Nanobody designs against a DUF1987 domain-containing protein

Target, a DUF1987 domain-containing protein from the Bacteroidota/Chlorobiota group: MSEDLKIDGTEDSPTIELNAERGEIVISGRSLPEDAFSFYAPVMNWISSYISSPKSESVFIFKLEYFNTASAKQIFKIVGMANDLSKTHKVSVKWYYDEGDRDMLSSGERFSKLTNLPFEYIQN

Starting nanobody, numbered sequentially along the chain: QVQLQESGGGLVQAGGSLRLSCAASGTSSDFFYEGWYRQAPGKERELVASIYFDILPKYADSVKGRFTISRDNAKNTVYLQMNSLKPEDTAVYYCAVSQSLFDLDEEADYYWGQGTQVTVSS

This is the structural model for those sequences.
Amino acid sequence: MSEDLKIDGTEDSPTIELNAERGEIVISGRSLPEDAFSFYAPVMNWISSYISSPKSESVFIFKLEYFNTASAKQIFKIVGMANDLSKTHKVSVKWYYDEGDRDMLSSGERFSKLTNLPFEYIQN
Amino acid sequence: QVQLQESGGGLVQAGGSLRLSCAASGTSSDFFYEGWYRQAPGKERELVASIYFDILPKYADSVKGRFTISRDNAKNTVYLQMNSLKPEDTAVYYCAVSQSLFDLDEEADYYWGQGTQVTVSS
Repeated sequence: MSEDLKIDGTEDSPTIELNAERGEIVISGRSLPEDAFSFYAPVMNWISSYISSPKSESVFIFKLEYFNTASAKQIFKIVGMANDLSKTHKVSVKWYYDEGDRDMLSSGERFSKLTNLPFEYIQN
Repeated sequence: QVQLQESGGGLVQAGGSLRLSCAASGTSSDFFYEGWYRQAPGKERELVASIYFDILPKYADSVKGRFTISRDNAKNTVYLQMNSLKPEDTAVYYCAVSQSLFDLDEEADYYWGQGTQVTVSS
């Protein structure tokens, strides 16, 4: 159904790489968009479409250096969609964090706990 | 700084309904966590209902199916709709909010309201 979607990142917005054939959802960089809802809307639409006919295994990869409050809400929605998919298909979540970045690690742990979707935590 | 104003408490007969409101002011930032707590005389304060990221509600077992938490973003207000009230729901109800992204369960970082009394007569 879905074509691949790629959005090149900037200093204040993440790189988005969504690949339907590989079942890969990658969000990386810094997330400080002026309007997080509008920035993430095409990502939400893509994931919703992908989930209607998903691969047997999907991997959600978060390689974020920083995200603001508005982005956190969008990321949590994405994790929620991953959790819903995991009820019927194999889903892996890989949450990257820099050495010593306790806040980034704690954010991943919080999202995992709230959704009951286990994450793999990977130190950069 | 964040200020919270609770309203909607009062006296109601068992089986009745009340709607509590908690209006926030003094901030332009969103809350990651909003919760309602209650404390009956001689008891410890307990969580009643909470909402995470404006989209994930959670409830204490004692109120599931009877209470509903919701939010009106335009008014920066969180509500607790309490239906089928029982005498054991009698307590002072407090709202609490957090802007802390990373420590959502740390009550020390919460802003708290002053509380509103709910009394349910049998």

All structures and effects described here are predictions from a structural model, unverified by experiment.

Design 1. F53E+F102E changed two binder phenylalanines. F53 in CDR2 lay against target K73, F76, F111 and L114, while F102 in CDR3 touched target D103 and S107 and made a backbone hydrogen bond to target R110. The variant was predicted to leave the binder less able to bind than the starting baseline. It could not be placed reliably on the target. Glutamate probably suited neither the largely hydrophobic surface around binder position 53 nor the acidic target D103 beside position 102.

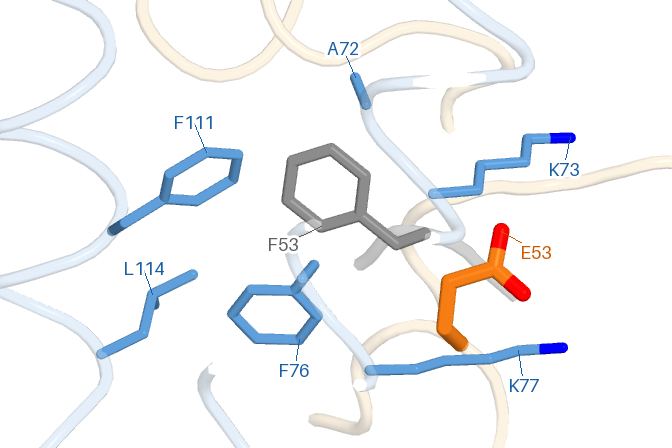
F53E among target K73, F76, F111 and L114, with the old side chain gray, the new one orange and target residues blue. In every panel, a dashed line is a polar contact in that particular model; the description keeps to bonds found in a majority of the models.

Design 2. D30W+L56W replaced CDR1 D30, which formed a salt bridge with target K73, and CDR2 L56, which rested on target F76 and L114. Versus the baseline, it was predicted to bind worse. No dependable binding arrangement emerged. Losing the charge pair, adding bulk at position 56, or both may have been responsible.

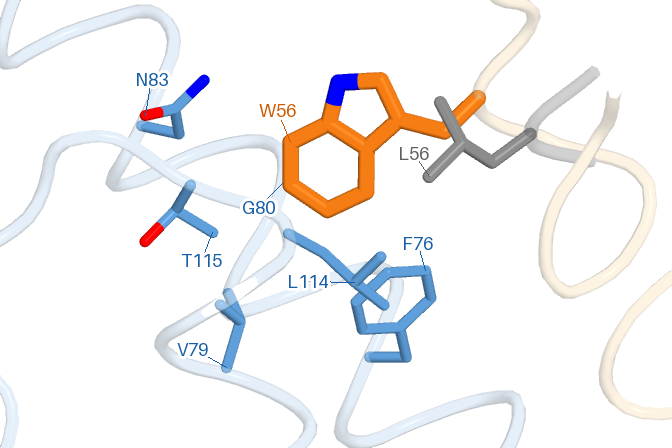
L56W near target F76, G80, L114 and T115.

Design 3. F53W+L101Y+F102R revisited the two phenylalanines of design 1 and changed CDR3 L101, which touched target F67. Modelling placed it above the baseline, and it became the new baseline. W53 kept target K73, F76 and F111, exchanging L114 for A72. Y101 reached target F67, A72 and F111, with a backbone hydrogen bond to R110. R102 kept the backbone bond to target R110 and formed a salt bridge with target D103. Elsewhere, binder F32 moved from target T69 and A72 to L114, binder Y52 reached target F76, and binder K58 hydrogen-bonded to the target L114 backbone. Broader aromatic coverage and a complementary charge plausibly helped, though no mutation could be credited alone.

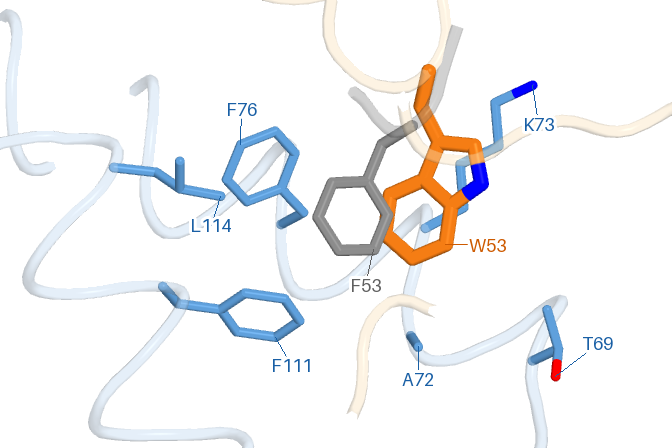
F53W among target A72, K73, F76, F111 and L114.

Design 4. L56F+Y101T+E106S altered the leucine on target F76 and L114, the tyrosine on target F67, A72 and F111, and a CDR3 glutamate with no lasting target contact. Against the baseline, the prediction was much weaker binding. The model found no convincing complex. Threonine was probably too small to cover the tyrosine's hydrophobic patch, and phenylalanine may have fitted poorly at position 56.

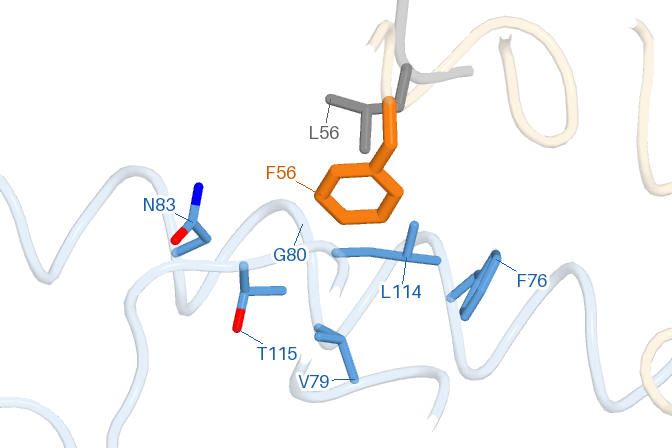
L56F near target F76, V79, G80 and L114.

Design 5. D30Q+L56F+Y101W changed the same leucine and tyrosine, along with D30, which by then only grazed target K73. The variant was predicted to lose affinity. Its position on the target was uncertain. Enlarging residue 101 did not rescue a design carrying F56, so either ring may have been a poor fit, and a cost from D30Q could not be excluded.

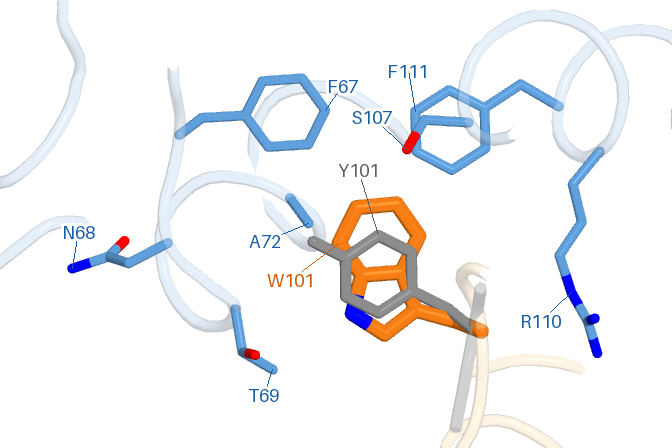
Y101W near target F67, A72, R110 and F111.

Design 6. S98L+E106D changed two CDR3 residues that made no consistent contact with the target. The variant was expected to bind about as well as the baseline, which was retained. Neither new side chain engaged the target, which probably explained the tolerance. Binder F32 picked up target F76 and binder Y101 picked up target S107, while binder L56 lost target L114.

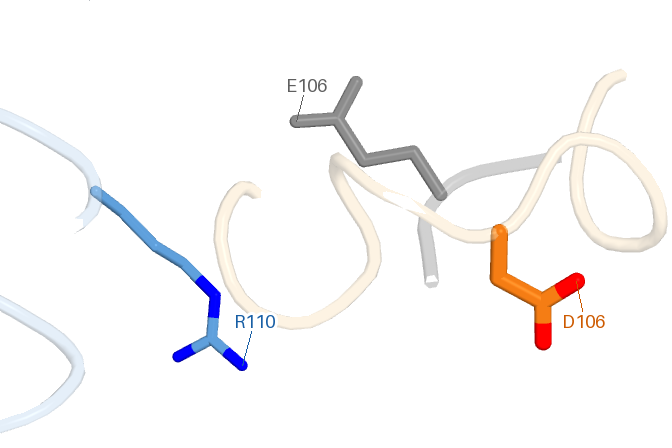
E106D shown with target R110.

Design 7. I55V+L56I altered neighbouring CDR2 residues: I55 lay against target K73 and K77, and L56 against target F76 and L114. Versus the baseline, it was predicted to bind about equally well, and it was not kept. V55 touched target F76 and K77, I56 preserved the leucine's partners, and binder F32 lost target L114. These compact hydrophobic side chains apparently covered the surface much as the originals had.

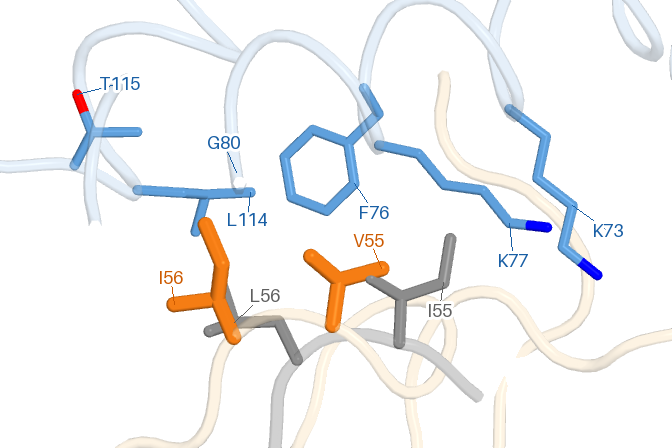
I55V+L56I near target K73, F76, K77 and L114.

Design 8. Y52M+W53Y+I55W remodelled CDR2, where Y52 touched target F76 and L114, W53 touched target A72, K73, F76 and F111, and I55 touched target K73 and K77. The prediction put it far below the baseline. No reliable bound structure was obtained. Removing the ring at 52, shrinking the one at 53 and adding one at 55 probably spoiled the fit around target F76, but their shares were unknown.

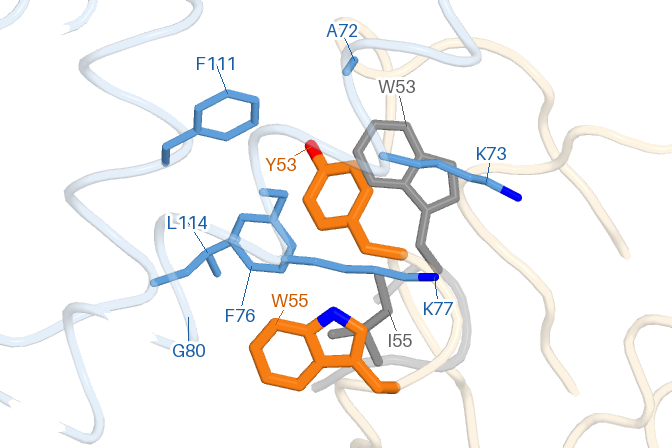
W53Y+I55W near target A72, K73, F76, K77 and F111.

Design 9. Y101R+L104A replaced the tyrosine on target F67, A72 and F111 and a CDR3 leucine that only brushed target R110. Predicted binding was far weaker than for the baseline. The model could not settle on a binding position. Arginine would have brought a positive charge onto a hydrophobic patch near target R110, a plausible penalty, although L104A may also have contributed.

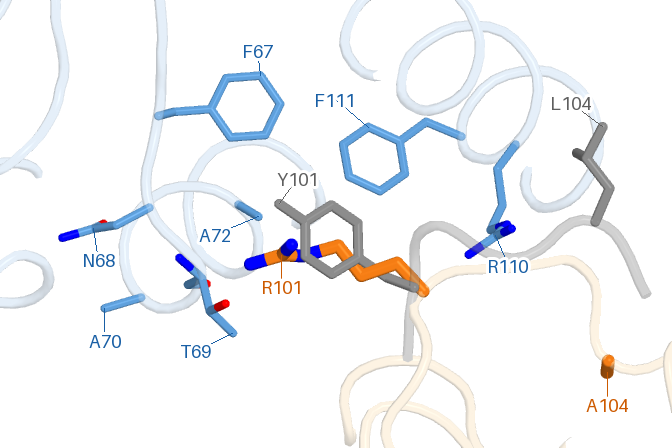
Y101R+L104A near target F67, A72, R110 and F111, with the variant laid onto the earlier design's pose.

Design 10. I55T+S100R changed the isoleucine beside target K73 and K77 and a CDR3 serine without a regular target partner. The variant was predicted to roughly keep its affinity, and the baseline stood. T55 touched target F76 instead, and R100 found no stable partner. Binder F32 gained target F76, binder R102 hydrogen-bonded to target S107, and binder L56 lost target L114. Position 55 seemed to accept a small branched side chain even when polar.

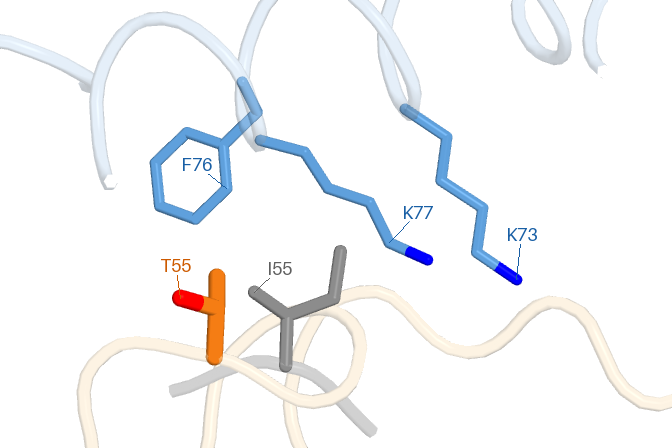
I55T near target K73, F76 and K77.

Design 11. L104K+D109K put lysines into CDR3 in place of L104, at the fringe of target R110, and D109, which had no persistent target contact. The variant was predicted to be better able to bind, and both mutations entered the baseline. K104 still only skimmed target R110, and K109 stayed unengaged. The contacts did not explain the gain; a change in loop shape or overall charge was possible.

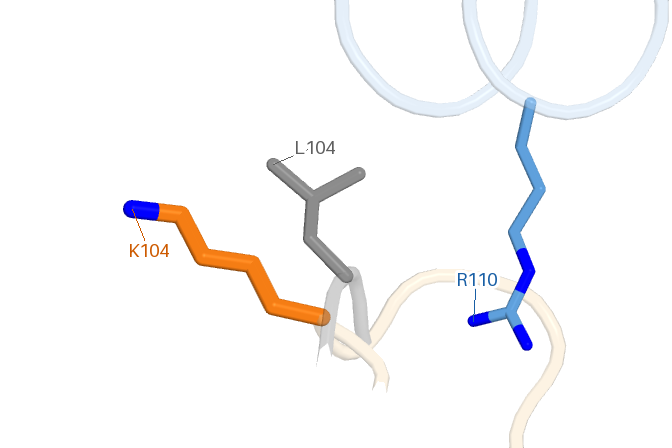
L104K beside target R110.

Design 12. D103E+K104E changed binder D103 in CDR3, whose backbone hydrogen-bonded to target R110, and the lysine that skimmed that same arginine. Versus the baseline, it was predicted to bind about the same, and it was set aside. E103 made only marginal contact with target R110, and E104 had no lasting contact. Tolerance of the charge reversal suggested that a positive charge at 104 was not essential.

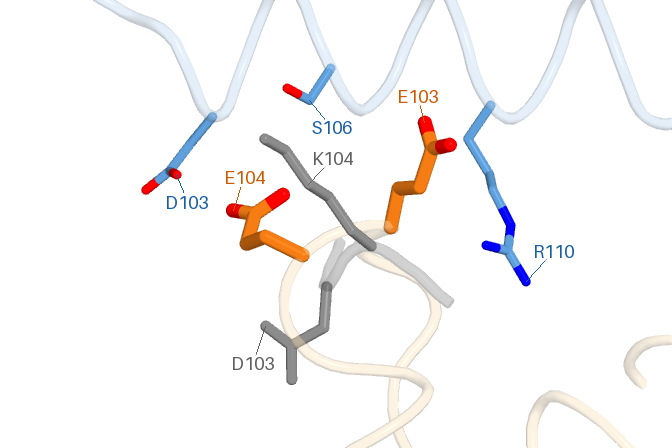
Binder D103E+K104E near target D103, S106 and R110.

Design 13. L56W+K58F+K104D replaced the leucine on target F76 and L114, the CDR2 lysine bonded to the target L114 backbone, and the lysine near target R110. Modelling placed it far below the baseline. W56 spread over target F76, G80, L114 and T115, F58 touched target L114 without the hydrogen bond, and D104 only grazed target R110. Binder F32 lost target L114, and the salt bridges from binder R102 to target D103 and from binder D105 to target R110 disappeared. The larger rings may have shifted the binder, gaining surface contact at the expense of polar interactions.

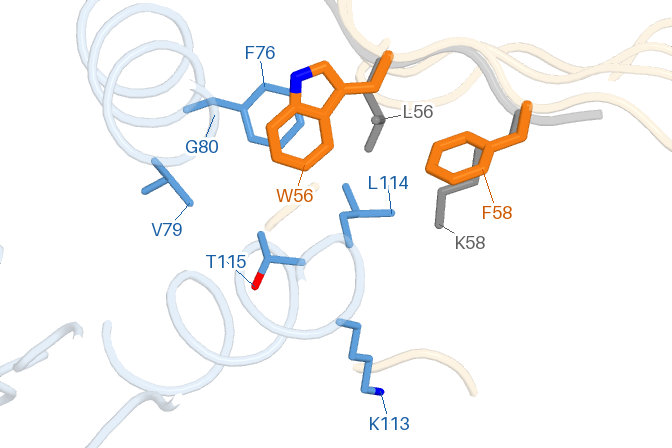
L56W+K58F near target F76, G80, K113, L114 and T115.

Design 14. E34V+K104L changed CDR1 E34, which had no consistent target contact, and returned the lysine near target R110 to leucine. Predicted binding was tighter than for the baseline, and this design replaced it. V34 remained out of contact, but L104 now lay against target R110, K113 and L114. Binder R102 gained a backbone hydrogen bond to target R110, and binder D105 a salt bridge with target K113. Binder F32 lost target L114, and binder Y101 lost target F67 and T69. Leucine plausibly suited target L114 and the hydrocarbon stems of the two basic residues. However, it had made little contact before design 11, so V34 or K109 may have helped position the loop.

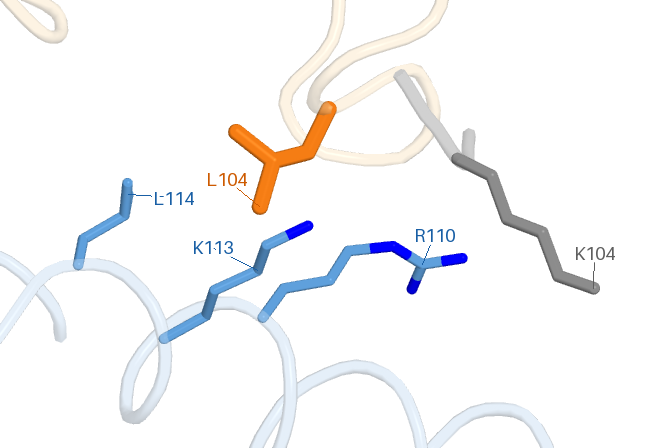
K104L near target R110, K113 and L114, with the old binder laid onto the new pose.

Design 15. I55V+L56I+S98L combined mutations from designs 6 and 7. In this baseline, I55 touched target F76 and K77, L56 touched target F76 and L114, and S98 had no stable partner. The variant was predicted to lose affinity. V55 kept its predecessor's contacts, I56 exchanged target L114 for G80, and L98 stayed unengaged. Binder F32 regained target L114, and binder D54 paired with target K77. Mutations tolerated earlier apparently did not transfer together to this background.

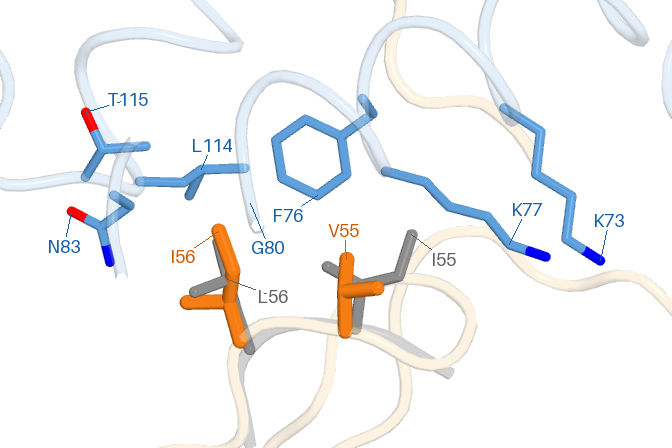
I55V+L56I near target F76, K77, G80 and L114.

Design 16. L56I+S98L again changed the leucine on target F76 and L114 and the unengaged serine, this time leaving I55 in place. The variant was expected to be much less able to bind than the baseline. I56 again touched target F76 and G80, L98 found no partner, and binder L104 also lost target L114. Comparison with design 15 suggested that I55V had softened the loss. Reduced coverage of target L114 may have mattered, though binder L56 had lost that contact harmlessly in designs 6 and 10, and S98L could have acted indirectly.

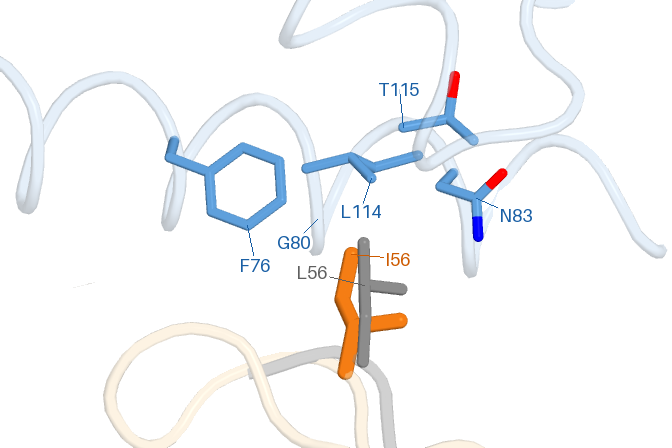
L56I near target F76, G80, L114 and T115.

Design 14 was the best overall, carrying E34V+F53W+L101Y+F102R+D109K. It was predicted to bind far better than the starting nanobody, with moderate confidence in the modelled interface.

Final sequence: QVQLQESGGGLVQAGGSLRLSCAASGTSSDFFYVGWYRQAPGKERELVASIYWDILPKYADSVKGRFTISRDNAKNTVYLQMNSLKPEDTAVYYCAVSQSYRDLDEEAKYYWGQGTQVTVSS

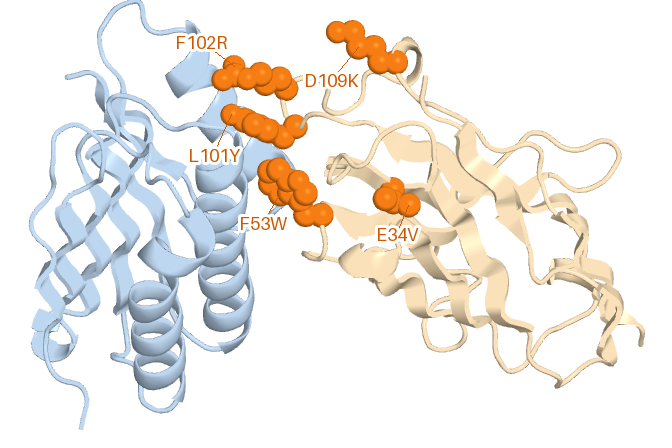
The whole final complex, with the target pale blue, the binder pale orange and side chains that differ from the start as orange spheres.

The predictions favored hydrophobic coverage of the target's helical face at A72, F76, F111 and L114. On the binder, that meant aromatics at Y52, W53 and Y101, a compact branched residue at 55, and leucines at 56 and 104. Polar contacts surrounded this core: binder D30 paired with target K73, binder D105 with target K113, and binder K58 with the target L114 backbone. Binder R102 paired with target D103 and bonded through its backbone to target R110, despite lying near that arginine's like charge. V34 and K109 arrived in improved designs but had no clear interface role.

The predictions disfavored designs with aromatics at binder position 56, a large ring at 55, glutamate at 53 and 102, or threonine, arginine or tryptophan in place of Y101. Each of these was tried alongside other mutations, so the individual costs remained uncertain. Even conservative changes such as L56I were tolerated in only some combinations and would need rechecking in each new background.